# Nanobody contacts on archaeal ribosomal protein uL18

This site on the archaeal large ribosomal subunit protein uL18 mixes nonpolar side chains with lysines and an arginine, across several helices and strands. A binder has to cover the nonpolar surface while accommodating the positive charges beside it.

Target sequence: MKKTKTRISYHRKKSGKTNYKKRLALLKSQKDRLTIRRSNKYVMLQIIKYEPAGDKVLVSVSSSVLLRLGWKYSCKNIPACYLTGLLFGKTASEKKLKEAVLDLGLQTPIKGSRLYATLKGVVDSGLKVPCSEEVFPNEERITGKHISEKILKDFESIKTKITK

Starting nanobody: QVQLVEYGGGSVQAGGYLRLSCVASGSDDIFLEMGWYRQAPGKERELVASILMFGSPKYADSVKGRFTISRDNAKNTVYLQMNSLKPEDTAVYYCAAMSLSGRGWDYWGQGTQVTVSS

The predicted pose of the binder on its target:
Amino acid sequence: MKKTKTRISYHRKKSGKTNYKKRLALLKSQKDRLTIRRSNKYVMLQIIKYEPAGDKVLVSVSSSVLLRLGWKYSCKNIPACYLTGLLFGKTASEKKLKEAVLDLGLQTPIKGSRLYATLKGVVDSGLKVPCSEEVFPNEERITGKHISEKILKDFESIKTKITK
Amino acid sequence: QVQLVEYGGGSVQAGGYLRLSCVASGSDDIFLEMGWYRQAPGKERELVASILMFGSPKYADSVKGRFTISRDNAKNTVYLQMNSLKPEDTAVYYCAAMSLSGRGWDYWGQGTQVTVSS
């Protein structure tokens, strides 16, 4: 019987140690954390305040609300993720939240991904979230122009509703 | 625990006016949409007016031009100014709110009676 799976300790140990250091630094900073989570159909953003008795959610927004605003496409494609991030940041601003630190947990997102499209929307809203601008998708992908002119038009309509 | 409480109901003569307000308490949340439904005896509950957190009011055809909805996000309050009231506006008026993480009208008030006599 071969032991091909039992002793992959180097990769797991290194990943675990790296995530532990990041998590400890986030907790020591005592800054609010921005989380971005995906489900089958939606993306959910939250700002979370750490408290000893349990984390407190300060802001929570789901991309499902885009349907109420007239969005008729996937609520987890790149344009939807950006619009949800934009709405989230506007909501955080109305609650007087000015900054947050991105907490990806164990995720390792790729440049130009849906996660970074979401983050771009948050940053464009004016919420301060430290990040490199090189990770964001280009404008054509964010607006959905690469998909169709119909998506681009609807994207701009909803963006205008959020930013007014 | 979020609670919606309606104020401003009462009895008026046809042609009169009333102003309803609904205060959301128990949460600091900002709602995506707040609105008013009404239900007359023996009828189904119907949307009267609603308004998004960005503005953009919507009205039932039966109240357009007579009713005006507005909201104050800082106070988590929605208002309904009802002008040129008619007997057919007689109903229980319910406040409703939709959260930013939900999928529909998540919260409802207990209702306030509006009676318009001819």
């Amino acid at each position: 019987m071969k032991k091909t799976k039992t002793r992959i300790s180097y990769h797991r140990k290194k990943s675990g140690k790296t995530n532990y250091k990041k998590r400890l630094a986030l907790l020591k900073s005592q800054k609010d954390r921005l989380t971005i989570r995906r489900s089958n159909k939606y993306v959910m953003l939250q700002i979370i305040k750490y408290e000893p008795a349990g984390d407190k959610v300060l802001v929570s927004v789901s991309s499902s609300v885009l349907l109420r605003l007239g969005w008729k496409y996937s609520c987890k494609n790149i344009p939807a993720c950006y619009l949800t991030g934009l709405l989230f940041g506007k909501t955080a601003s109305e609650k007087k939240l000015k900054e947050a630190v991105l907490d990806l947990g164990l995720q390792t997102p790729i440049k130009g991904s849906r996660l970074y499209a979401t983050l771009k929307g948050v940053v464009d809203s004016g919420l301060k979230v430290p990040c490199s601008e090189e990770v964001f998708p280009n404008e054509e992908r964010i607006t959905g122009k690469h998909i169709s002119e119909k998506i681009l038009k609807d994207f701009e309509s909803i963006k205008t509703k959020i930013t007014k | 625990q979020v609670q919606l409480v309606e104020y401003g109901g009462g009895s008026v003569q046809a042609g009169g006016y009333l102003r309803l307000s609904c205060v959301a308490s128990g949460s600091d949340d900002i709602f995506l949409e707040m609105g008013w439904y009404r239900q007359a005896p023996g009828k189904e509950r119907e949307l009267v007016a609603s308004i998004l957190m960005f503005g953009s009011p919507k009205y039932a055809d039966s109240v357009k031009g007579r009713f005006t909805i507005s909201r104050d996000n800082a106070k988590n309050t929605v208002y309904l100014q009802m002008n040129s009231l008619k007997p057919e506006d007689t109903a229980v008026y319910y406040c409703a709110a939709m959260s930013l993480s939900g999928r529909g009208w998540d919260y409802w008030g207990q209702g306030t009676q509006v009676t318009v006599s001819s």

Residues are numbered sequentially along each chain, not by an antibody scheme. All structures and shifts in binding were computed, and none was checked by experiment. Each step changed the working design, the best one up to that point.

## CDR3 and the target strands

Step 1 made the change S101Y in CDR3, where the serine lay against target M44 and S60. Introducing it lowered predicted affinity. The tyrosine hydrogen-bonded to the backbone of target S60, but the binder shifted. Despite new contacts elsewhere, binder E33 lost its salt bridge to target R68, and binder L100 lost its contacts with target V61 and S62. The ring was probably too bulky for the original arrangement.

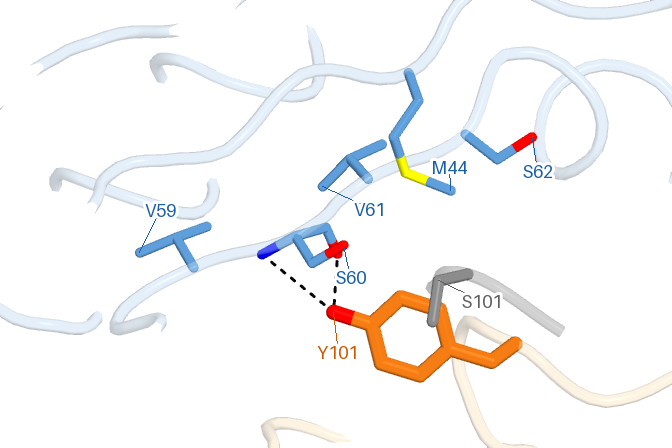
S101Y near target M44 and S60, with the old side chain gray, the new one orange and target residues blue. Throughout, dashed lines are the polar contacts of just the one model drawn; the text counts only contacts that most of the models share.

Step 2 combined L52Y in CDR2 with S101L and R103Y. The old residues touched, respectively, target L69, target M44 and S60, and, faintly, target Y42 and S64. As a result of these changes, predicted affinity roughly held, and they were not kept. Y52 still met target L69, L101 rested on target V61 and S62, and Y103 hydrogen-bonded to target Y42. The loss of a backbone hydrogen bond from binder G102 to target S64 may have offset any gain.

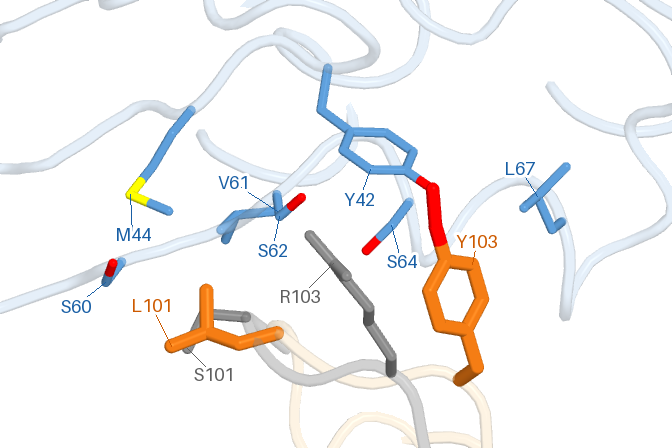
S101L and R103Y near target Y42, V61, S62 and S64.

## The three loops and the target helices

Step 3 made D29Y, L52F and L100I. D29, in CDR1, formed a salt bridge with target K95, and L52 touched target L69. L100 lay on target V61 and T91 and shared a backbone hydrogen bond with target S62. Predicted binding went down sharply. No reliable complex emerged, and the three effects could not be separated.

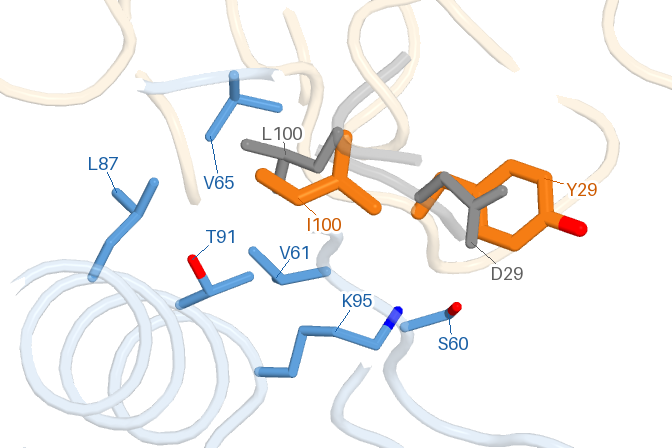
L100I and D29Y near target V61, T91 and K95.

Step 4 tried L32T, L52R and L100F, replacing the leucine against target V65 and R68 along with those on target L69 and V61. Introducing them greatly lowered predicted affinity and left the binder's placement uncertain. Nonpolar packing plausibly suffered, with two leucines turned polar and the third enlarged.

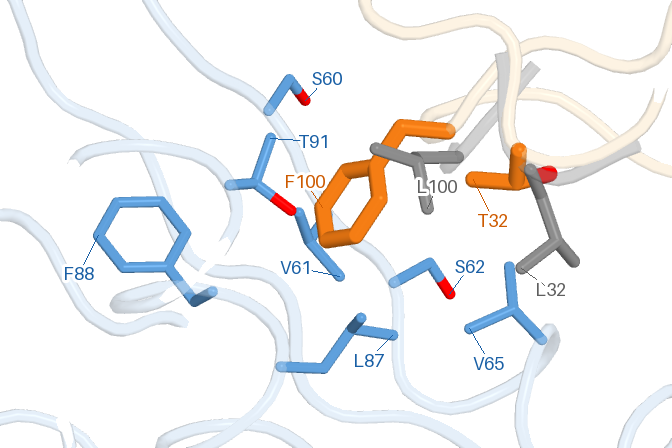
L100F and L32T, overlaid on the working design's pose, near target V61, V65, L87 and T91.

Step 5 made M98R alone, at a CDR3 methionine resting against target R68. As a result, predicted affinity decreased steeply, with no dependable binding mode. Repulsion between the two arginines was a likely cause.

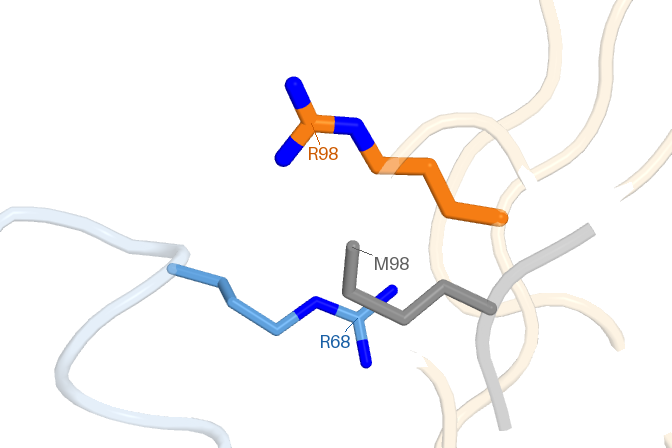
M98R beside target R68.

Step 6 made W105D, replacing a CDR3 tryptophan that only grazed target R68. Predicted binding went up, and this became the working design. The aspartate had no lasting target contact, and the bond from binder G102 to target S64 disappeared, so the contacts did not explain the gain.

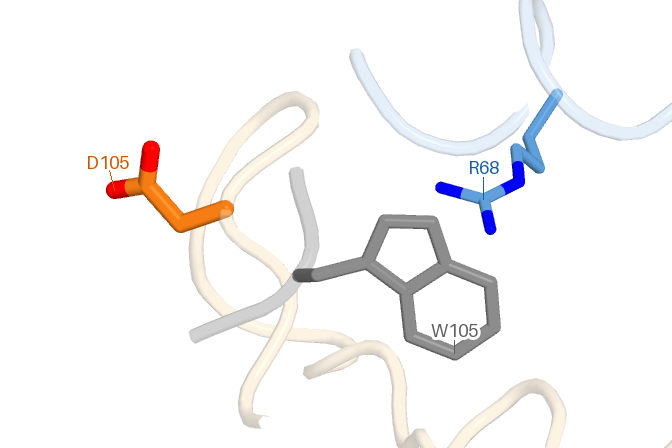
W105D near target R68.

## Around target K95 and R68

Step 7 made D29G, I30K and E33A in CDR1. D29 now only brushed target L58 and K95, I30 lay against target E94 and K95, and E33 paired with target R68. Introducing these changes lowered predicted affinity severely, and the model found no clear placement. Removing two acids and adding a lysine probably suited this basic surface poorly.

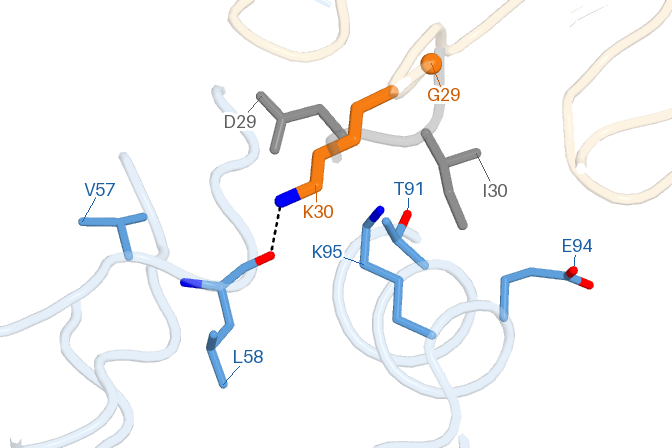
I30K and D29G near target L58, E94 and K95.

Step 8 paired L100E with D106H in CDR3. L100 sat among target V61, L87 and T91, and in this working design D106 formed a salt bridge with target R68. As a result of the pair, predicted affinity decreased greatly, without a trustworthy structure. Burying a carboxylate, losing the salt bridge, or both could have been responsible.

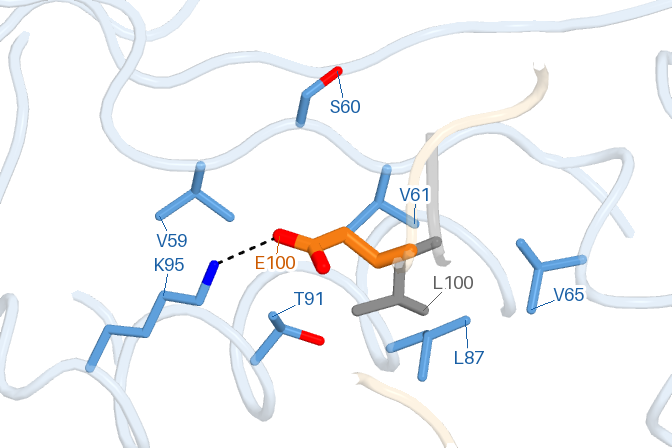
L100E near target V61, L87 and T91.

Step 9 made L32M and D106S, altering the leucine on target V65 and R68 and the same bridging aspartate. Predicted binding fell far, and the complex was again poorly defined. Serine could not replace the charge, though the reshaped side chain at 32 may also have mattered.

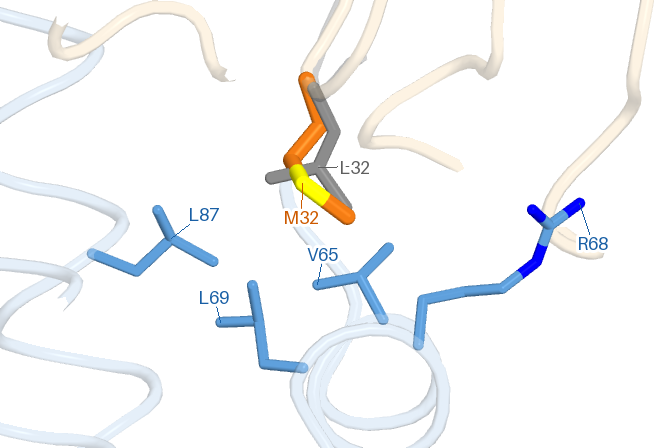
L32M near target V65 and R68.

## The CDR2 and CDR3 margins

Step 10 made S56D, S101T and D105W, the last restoring the original tryptophan. Neither S56 nor D105 had a stable target contact, while S101 lightly touched target M44, S60 and S62. Introducing the three raised predicted affinity, and all were carried forward. T101 packed against target M44, S60 and V61, while D56 just reached target K161 and W105 grazed target R68. Binder G102 regained its bond to target S64, and binder R103 formed one to target Y42. Threonine's extra methyl may have improved the fit with little added bulk, but its share was not isolated.

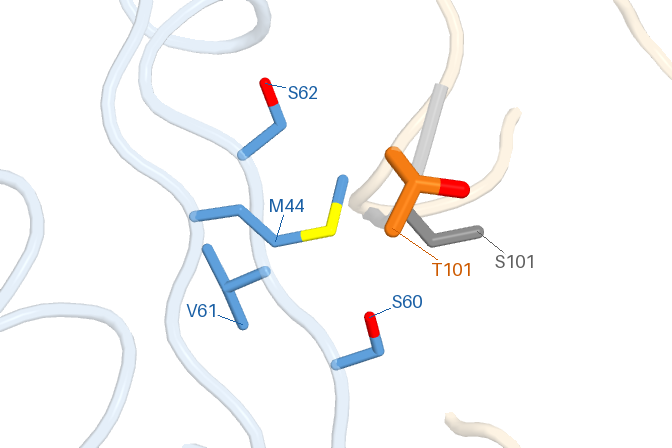
S101T near target M44, S60 and V61.

Step 11 made P57T in CDR2 and G104D in CDR3, where neither old residue consistently touched the target. As a result, predicted affinity increased, and both were kept. D104 formed a salt bridge with target R68, whereas T57 made no steady contact. Binder D29 recovered its bridge to target K95, and binder M53 left target T91. Charge pairing was the likeliest explanation, although T57 could have contributed indirectly.

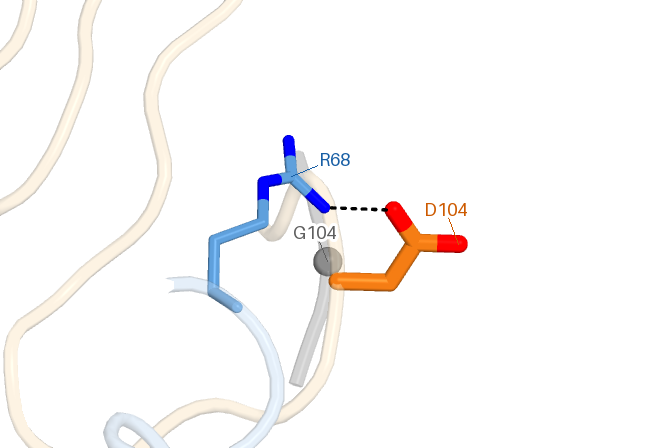
G104D beside target R68.

## The nonpolar center and its neighbors

Step 12 tested L100I alone, at the leucine lying on target V61, L87 and T91 and backbone-bonded to target S62. Predicted binding dropped sharply, leaving no credible complex. Because the two residues are isomers, shape probably mattered: isoleucine branches nearer the backbone and may have crowded the strand contact.

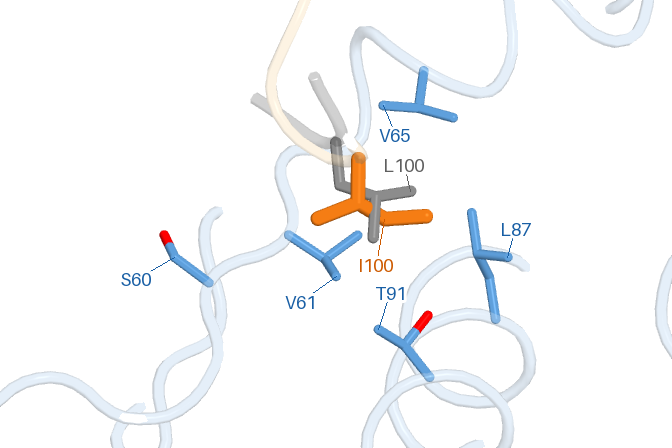
L100I near target V61, L87 and T91.

Step 13 made L100P, T101S and D104G, altering that leucine, the threonine on target M44, S60 and V61, and the aspartate paired with target R68. Introducing them greatly lowered predicted affinity, with no reliable placement. Proline lacks an amide hydrogen and may have disrupted the backbone pairing with target S62, while the other two changes undid previously retained ones.

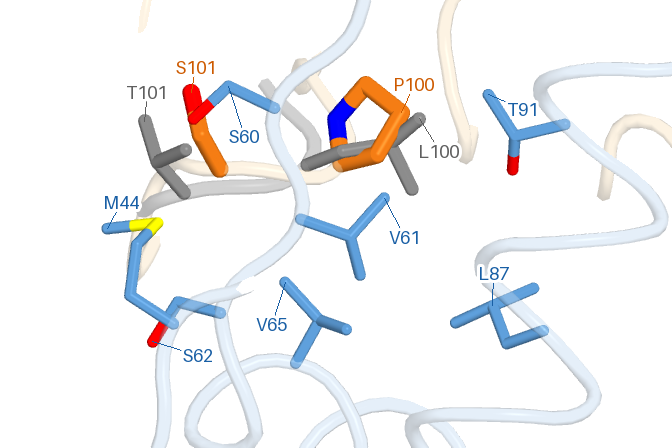
L100P and T101S near target M44, S60, V61 and S62.

Step 14 combined L52F, F54H and L100P. L52 touched target L69, F54 lay among target L69, L87, K90, K161 and I162, and L100 held its central contacts. As a result, predicted affinity decreased steeply, and the binding mode was unresolved. The more polar histidine may have suited that patch poorly, but the proline alone could also account for the loss.

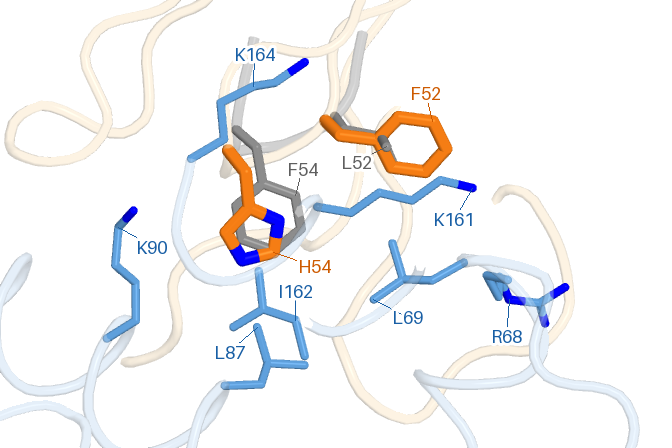
F54H and L52F near target L69, L87, K161 and I162.

Step 15 made I30V, M98F and T101N. I30 touched target E94 and K95, M98 touched target V65 and R68, and T101 touched target M44, S60 and V61. Predicted binding went down. On the target, V30 retained only K95, F98 retained only R68, and N101 traded its packing for a hydrogen bond to S60. Binder D104 also lost its bridge to target R68, and binder K58 came near that like charge. These small losses probably added up.

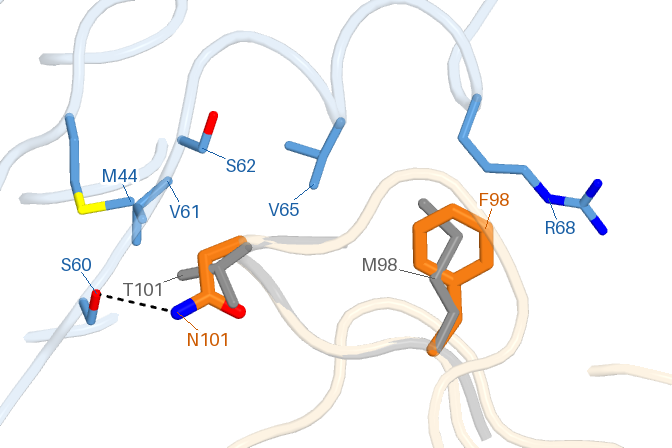
T101N and M98F near target S60, V65 and R68.

## What the site asks of a binder

The best design came from step 11. It carried S56D, P57T, S101T and G104D, and was predicted to bind far better than the start, with a confidently modelled interface.

Final nanobody: QVQLVEYGGGSVQAGGYLRLSCVASGSDDIFLEMGWYRQAPGKERELVASILMFGDTKYADSVKGRFTISRDNAKNTVYLQMNSLKPEDTAVYYCAAMSLTGRDWDYWGQGTQVTVSS

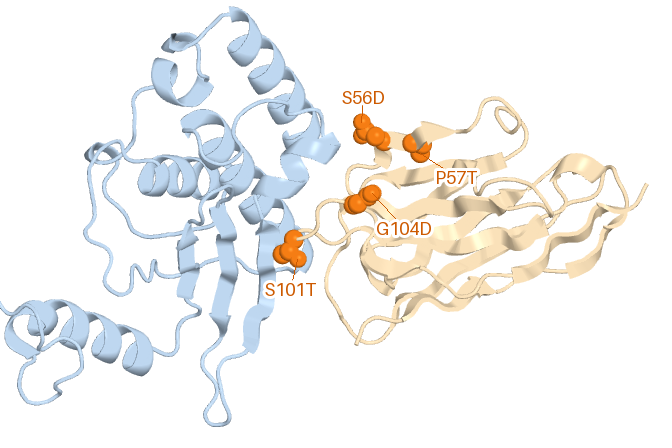
The whole final complex, with the target pale blue, the binder pale orange and side chains that differ from the start as orange spheres.

The predictions favored leucine at binder position 100, seated on target V61, L87 and T91 with its backbone bonded to target S62. Every variant that replaced it fared far worse, even isoleucine alone. They favored a compact threonine at 101 against the target strands, followed by binder G102 and R103 bonding to target S64 and Y42. Binder I30, L32, L52, F54 and M98 supplied nonpolar packing against the helices, although most were changed only in combination.

Around this center, the predictions favored acids facing the target's bases. In the final model, binder D28 and D29 paired with target K95, binder E33 and D104 with target R68, and binder D56 with target K161 and K164. The predictions argued against reshaping position 100, placing tyrosine at 101, stripping acids from the rim, or putting arginine at 98 beside target R68.